# Side-chain replacements in a minibinder against a COQ10 START domain protein

The target was the coenzyme Q-binding protein COQ10 START domain-containing protein from unclassified Deltaproteobacteria.

Target sequence: MPRSVQTFEVFCSPADFQTVVLDVEKFGDFMDEVVSATIDEQTEDTLIASFVTETNIGGMQLKTEYTTKYTIKPGEVTWTLVSSPTLTKNEGRWLIEAGDDDDEAKVTYELELATNMPIPEPMQTLITDQLVKELADSFRNRAEELFG

Starting binder sequence: GLKKYSEPYKDEEGQKEYLYKILKYIAEEYGKGKYKNIRDIVEDVRKQVPKENKDFVNKFLDSFEKVIDKYGDDKEKMKQLFALLNIVQ

The predicted pose of the binder on its target:
Amino acid sequence: MPRSVQTFEVFCSPADFQTVVLDVEKFGDFMDEVVSATIDEQTEDTLIASFVTETNIGGMQLKTEYTTKYTIKPGEVTWTLVSSPTLTKNEGRWLIEAGDDDDEAKVTYELELATNMPIPEPMQTLITDQLVKELADSFRNRAEELFG
Amino acid sequence: GLKKYSEPYKDEEGQKEYLYKILKYIAEEYGKGKYKNIRDIVEDVRKQVPKENKDFVNKFLDSFEKVIDKYGDDKEKMKQLFALLNIVQ
């Protein structure tokens, strides 16, 4: 299945944007669905984090749990799934490049998800395409709030 | 309702946004419990969709009904499906 991809510009430096996407314990400050985000292990070039997300839709409580391993390079953050009771794949990439000047970045966000519950590929692609758009907006807005 | 989702969409991006809103609407109506059968929610969506959007929406809903055929009577599995809408990285 191809990855969902979003490319956008953000009014902050590449280094500042990378700081935002790696500050996982603060994700709940700007994404209401994040109930907890905990760094389990961290080195200079890796980060393992555990997430609990939860929302209420129509009175129905929707919860997801997963642990993710990030690999970190200047201008590039990738991740893979460590474990989840329901996800079988959570993979992606932030590619963070210089924009037109020092206070601007060009960002490419890639995501691929799979669950232990087989769903038709068009539905899976729809969900990840829209998640990438919504998450890109959230991170762009957060970065510009902090550094813009 | 679906009133704000009635605009015609000519490009693929707009169609995806519309379908995603439909998926969220189905999840909302399912959670409210007004319908005993999720198929009734899907049928209601088919009736509400304007003529110019029916082709791509019905195609998506046909695909979604394959999920309903397998899991539609299992509330915990349907919640698991809708919880995919909450993933962050």

All structures and binding outcomes here were predicted by computation, not measured.

## 1. L81E and A83E

In the starting design, which served as the first template, both positions lay in helix 4. L81 rested against target M117, I119 and M123, while A83 touched target L62 and made a backbone hydrogen bond to target T64. With L81E and A83E in place, the target was predicted to be engaged far worse than by the template, so the variant was dropped.

E81 retained only target M117. E83 kept the backbone bond but traded target L62 for packing and a hydrogen bond with target T86. Placing carboxylates among nonpolar side chains probably carried a heavy desolvation cost, though neither replacement was tested alone.

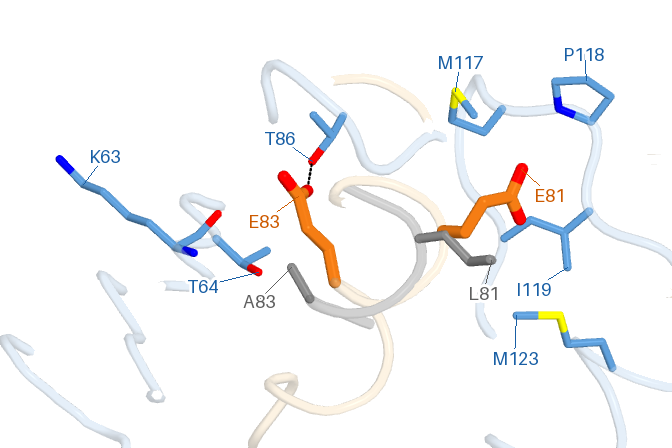
L81E and A83E near target T64, T86, M117, I119 and M123, with old side chains in gray, new ones in orange and target residues in blue. Dashes in these pictures mark polar contacts in a single prediction; a bond that most other predictions lack is treated as absent in the text.

## 2. G31T and V88Y

G31 in helix 1 only grazed the target. V88, in the binder's C-terminal tail, nestled among target M31, E33, V34 and L135. Per the model, binding after G31T and V88Y moved sharply downward, and the template stayed.

T31 reached target M60 and L62, and Y88 added target T53, but the backbone hydrogen bond between binder K32 and target G58 disappeared. The extra bulk at either site may have displaced its neighbors.

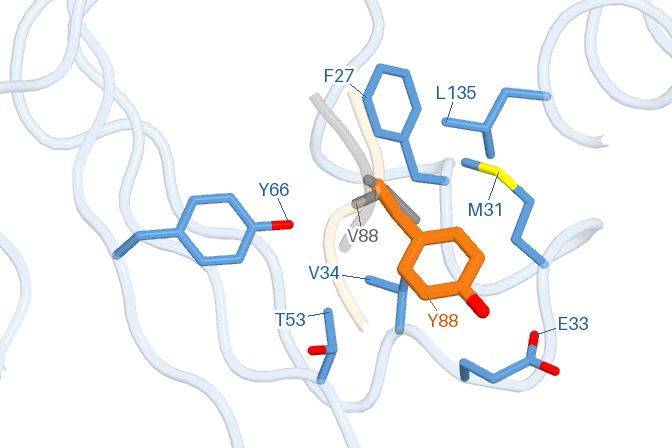
V88Y among target M31, E33, V34, T53 and L135.

## 3. Y20F and E28K

In helix 1, Y20 lay against target Q130 and E134, and E28 against target I57. Once Y20F and E28K were introduced, the predicted interaction persisted essentially unaltered, and the pair was not kept.

F20 held target Q130 but lost target E134, while K28 still touched target I57. That contact probably used the aliphatic stem that glutamate and lysine share.

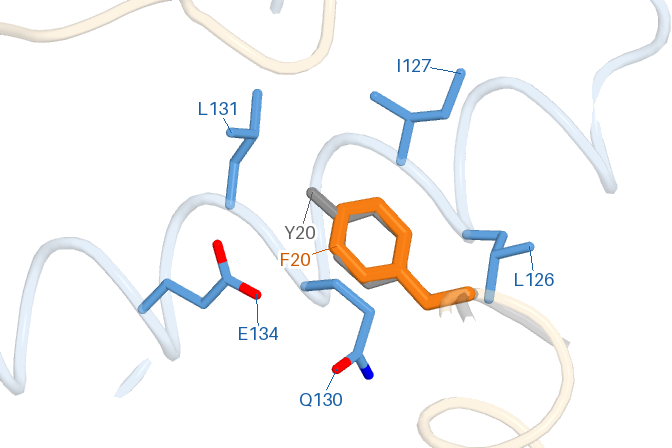
Y20F beside target I127, Q130 and E134.

## 4. L81F and N86Y

L81 contacted target M117, I119 and M123. N86, at the end of helix 4, touched target T55 and formed hydrogen bonds with target T53 and L62. With L81F and N86Y in place, computed binding was stronger than for the template, and this variant took over that role.

F81 kept leucine's partners and added target I127. Y86 gave up the hydrogen bonds and lay against target T55, I57 and L62. Binder Y71 and Q80 also gained hydrogen bonds, to the target P118 backbone and target N116 respectively. The rings plausibly covered these largely nonpolar surfaces more fully, but the credit cannot be divided between them.

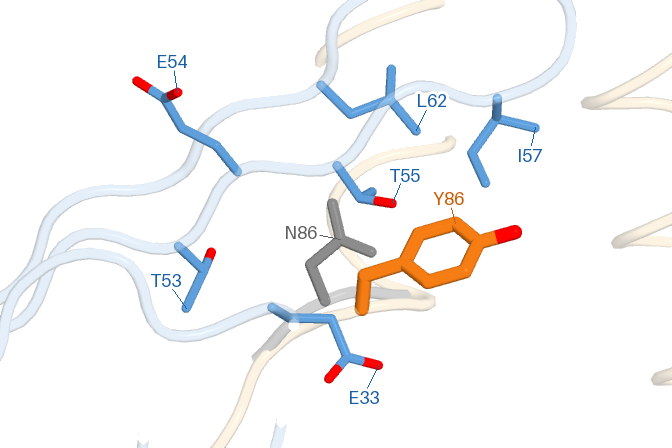
N86Y beside target T53, T55, I57 and L62.

## 5. L85A and V88E

L85 in helix 4 touched target I127, and V88 now sat against target M31, V34, T53 and L135. For L85A with V88E, predicted binding was lower, so both were discarded.

A85 scarcely reached the target, and E88 brought its negative charge close to target E33. Lost hydrophobic packing, charge repulsion or both could account for the decline.

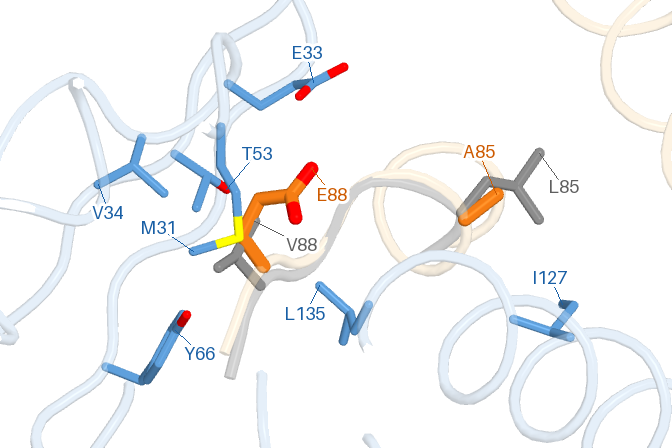
V88E and L85A with target M31, E33, V34, I127 and L135.

## 6. F64Y and V67I

In helix 3, F64 contacted target M123, and V67 contacted target I119 and P120. With F64Y and V67I in place, the modelled binder engaged the target less well than the template did, and was set aside.

Y64 still met target M123, while I67 shifted from target I119 to M123. The hydrogen bonds from binder Y71 and Q80 to target P118 and N116 were lost. The added hydroxyl may have suited its nonpolar surroundings poorly, although this pair did not isolate it.

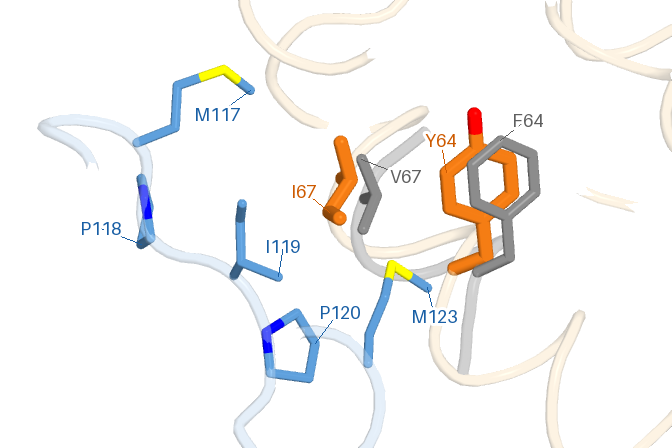
F64Y and V67I near target I119, P120 and M123.

## 7. L19F and F81I

L19 in helix 1 touched target L126, and F81 spanned target M117, I119, M123 and I127. Per the model, binding after L19F and F81I moved neither up nor down appreciably, leaving the template unchanged.

I81 kept only target M117, whereas F19 added target M123 and binder Y20 picked up target L126 and I127. Helix 1 may have made up for the packing that helix 4 surrendered on the same patch.

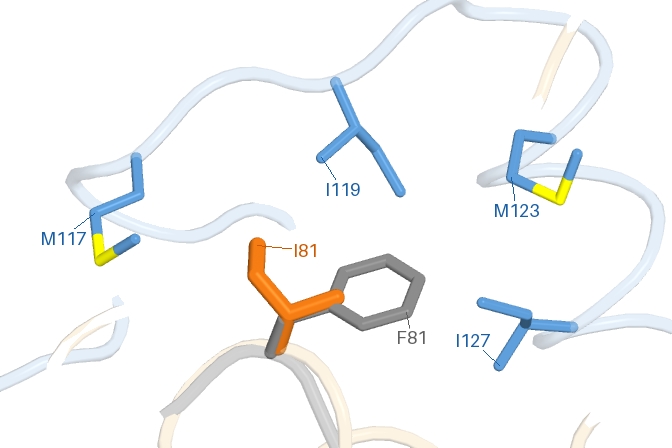
F81I facing target M117, I119, M123 and I127.

## 8. I87L

The tail residue I87 lay among target T64, Y66, L87 and L113. Once I87L was introduced, the computed interaction remained much as before, and the template kept isoleucine.

The leucine retained those partners except target Y66. The site seemed to accept a hydrophobic side chain of this size with either branching pattern.

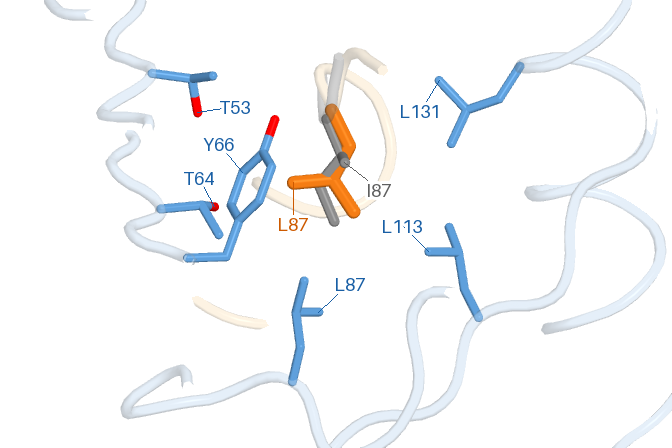
I87L among target T64, Y66, L87 and L113.

## 9. E17L and Y71R

E17 in helix 1 formed a salt bridge with target K133. Y71 in helix 3 leaned on target M117 and P118 and hydrogen-bonded to the latter's backbone. With E17L and Y71R in place, predicted binding was about the same as for the template, which was retained.

L17 lost the salt bridge, while R71 preserved both the contact with target M117 and the backbone bond. Arginine's long stem and donor tip probably stood in for tyrosine, and the bridge appeared dispensable.

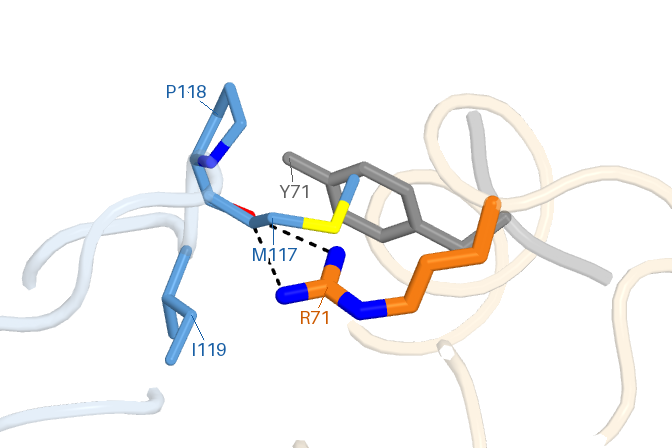
Y71R beside target M117, P118 and I119.

## 10. Y20F

Y20 still rested on target Q130 and E134, and this time it was replaced alone. For Y20F, modelled binding was higher, and the variant became the template.

F20 kept both partners and added target I127, although binder L84 and I87 lost some packing. Removing the hydroxyl probably let the ring settle closer to that nonpolar residue. The contact had not formed in variant 3, where E28K or the older template may have masked the benefit.

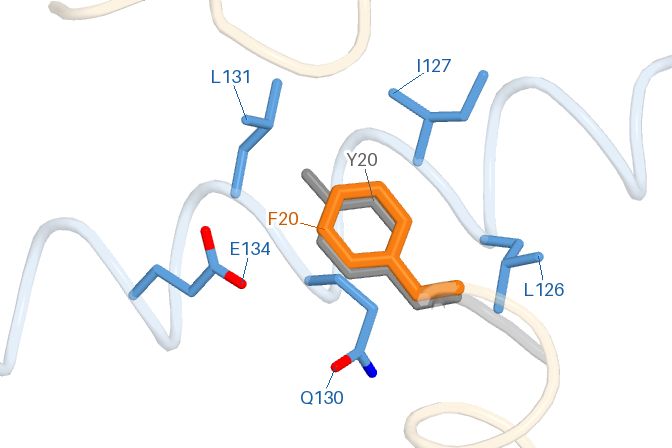
Y20F with target L126, I127, Q130 and E134.

## 11. I87L

In the updated template, I87 packed steadily only against target L113. With I87L in place, the target was expected to be engaged about as well as by the template, so nothing was carried forward.

The leucine also reached target T64 and L87. These extra contacts brought no evident benefit, perhaps because the two isomers buried similar amounts of surface.

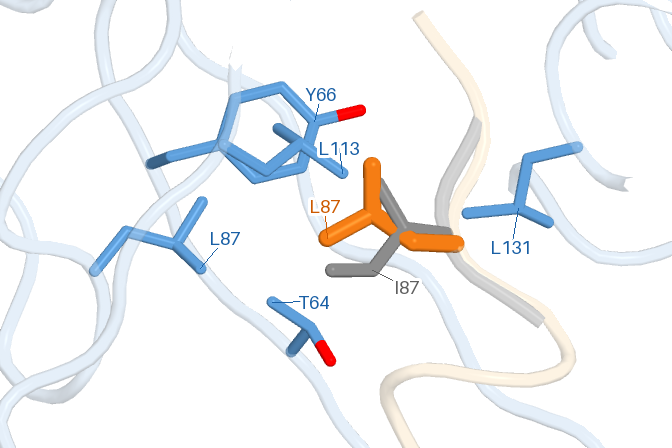
I87L near target T64, L87 and L113.

## 12. V67I and I87L

V67 lay against target I119 and P120, and I87 against target L113. Per the model, binding after V67I and I87L stayed level with the template, and neither was adopted.

I67 again exchanged target I119 for M123, and the new leucine touched target T64, Y66 and L113. Tolerance of V67I here suggested that F64Y was the likelier liability in variant 6, though the templates differed.

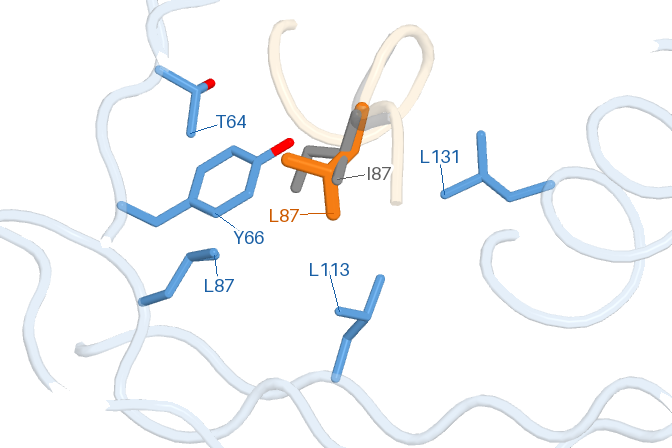
I87L beside target T64, Y66 and L113.

## 13. A83S

By now A83 in helix 4 only brushed target L62, K63 and T64. Once A83S was introduced, the predicted interaction was practically unaltered, and alanine stayed.

S83 made equally slight contact. A small, neutral side chain apparently had little to gain or lose there.

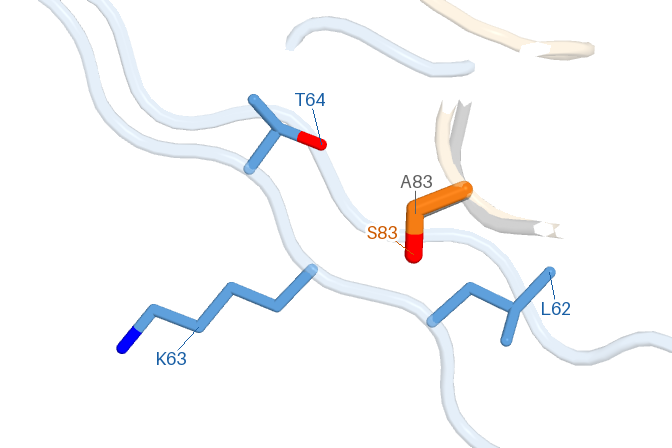
A83S alongside target L62, K63 and T64.

## 14. K16Y and A27L

In helix 1, K16 lay on target L126 and formed a salt bridge with target D129, while A27 hardly reached target I57 and M60. With K16Y and A27L in place, computed binding was weaker than for the template, and the variant was rejected.

Y16 touched target L126 and D129 without the bridge, and L27 met target I57 and L62. Meanwhile, binder F20, K32 and F82 lost their packing against target I127, G58 and M60, respectively. The larger side chains may have crowded an already fitted interface.

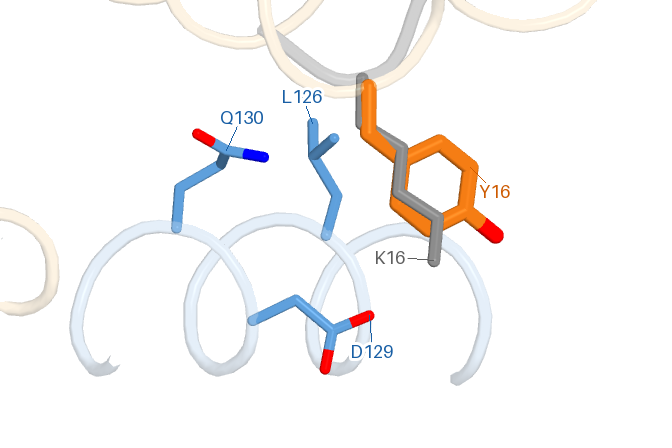
K16Y near target L126, D129 and Q130.

## 15. N37S and S63I

N37 sat in a binder loop with no lasting target contact, and S63 in helix 3 merely skimmed target P120 and M123. For N37S with S63I, predicted binding was higher, and both entered the template.

I63 packed against target P120, P122 and M123, while S37 remained uninvolved. Covering this proline and methionine surface with a hydrophobic side chain was the likely cause, although an indirect effect of N37S could not be excluded.

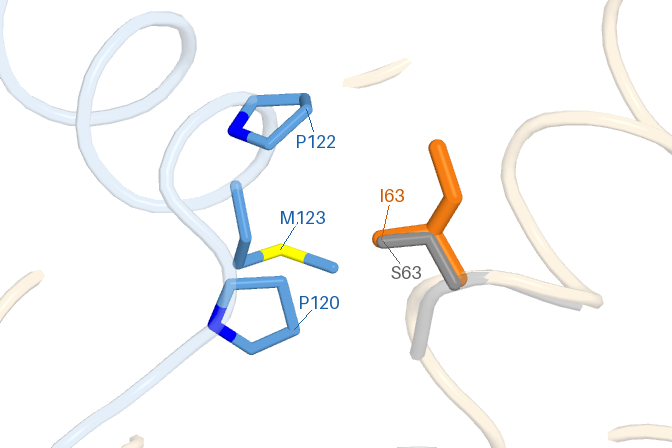
S63I facing target P120, P122 and M123.

## 16. K16E

K16 still touched target L126 and paired with target D129. With K16E in place, the model had the target engaged about as well as by the template, which kept its lysine.

E16 stayed on target L126 but now faced a like charge in target D129. This tolerance suggested that the bridge mattered little, and that its loss alone was unlikely to explain variant 14.

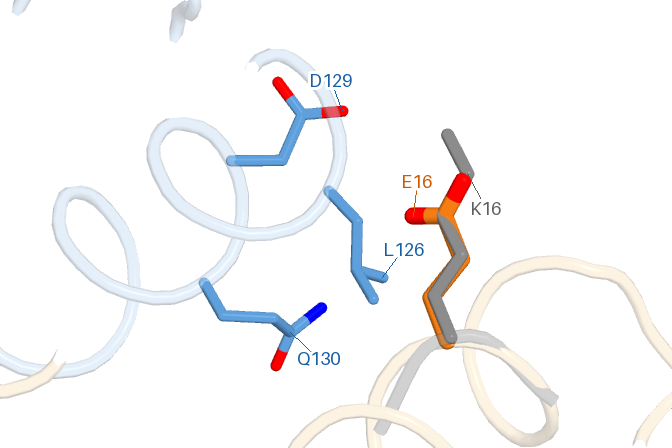
K16E beside target L126, D129 and Q130.

## 17. I87L and Q89V

I87 contacted target T64 and L113. The terminal Q89 lay against target W79, N90 and L111, with hydrogen bonds to target Y70, N90 and Y109. Per the model, binding after I87L and Q89V showed no clear movement, so the template stood.

V89 lost those bonds and packed against target Y66, N90, L111 and L113, while the leucine added target Y66 and L87. Nonpolar packing may have offset the missing polar contacts.

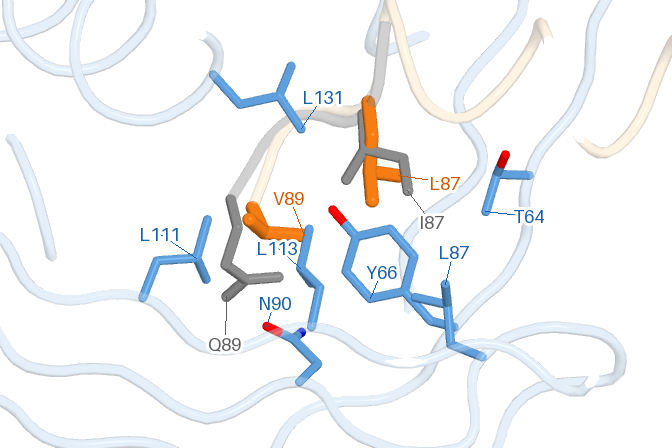
I87L and Q89V among target T64, Y66, N90, L111 and L113.

## The best design and what the predictions favor

Variant 15 was the best overall. It carried Y20F, N37S, S63I, L81F and N86Y, had a confidently modelled interface, and was predicted to bind far better than the starting design.

Final binder sequence: GLKKYSEPYKDEEGQKEYLFKILKYIAEEYGKGKYKSIRDIVEDVRKQVPKENKDFVNKFLDIFEKVIDKYGDDKEKMKQFFALLYIVQ

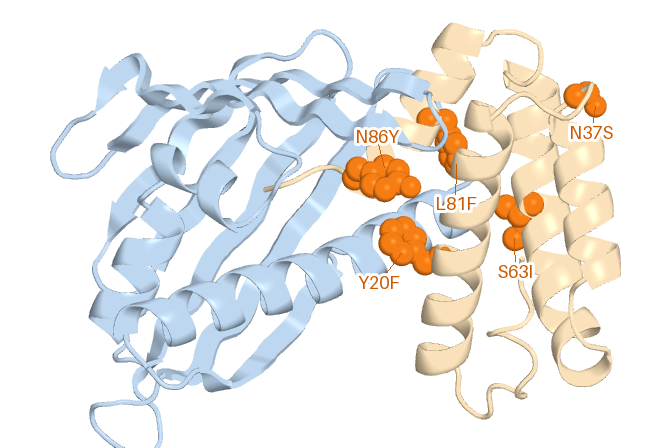
The whole final complex, with the target in pale blue, the binder in pale orange and side chains that differ from the start as orange spheres.

The predictions favored hydrophobic coverage of the target from M117 to I127, supplied by binder F20, I63, F64, V67, F81 and L85. Position 67 accepted valine or isoleucine, and isoleucine at 81 was tolerated alongside F19. Binder position 71 worked with tyrosine or arginine, both able to hydrogen-bond to the target P118 backbone.

Elsewhere, the favored designs laid an aromatic ring at binder position 86 against target T55, I57 and L62. In the tail they had isoleucine or leucine at 87 and a compact valine at 88, while 89 tolerated valine in place of glutamine when paired with I87L. The salt bridges from binder positions 16 and 17 appeared optional.

The warnings all came from paired replacements, so individual blame remained uncertain. The predictions disfavored variants with glutamate at binder positions 81 and 83, alanine at 85 with glutamate at 88, or tyrosine at 64. They also disfavored added bulk at 16 and 27 or at 31 and 88, where new contacts came at the expense of existing ones.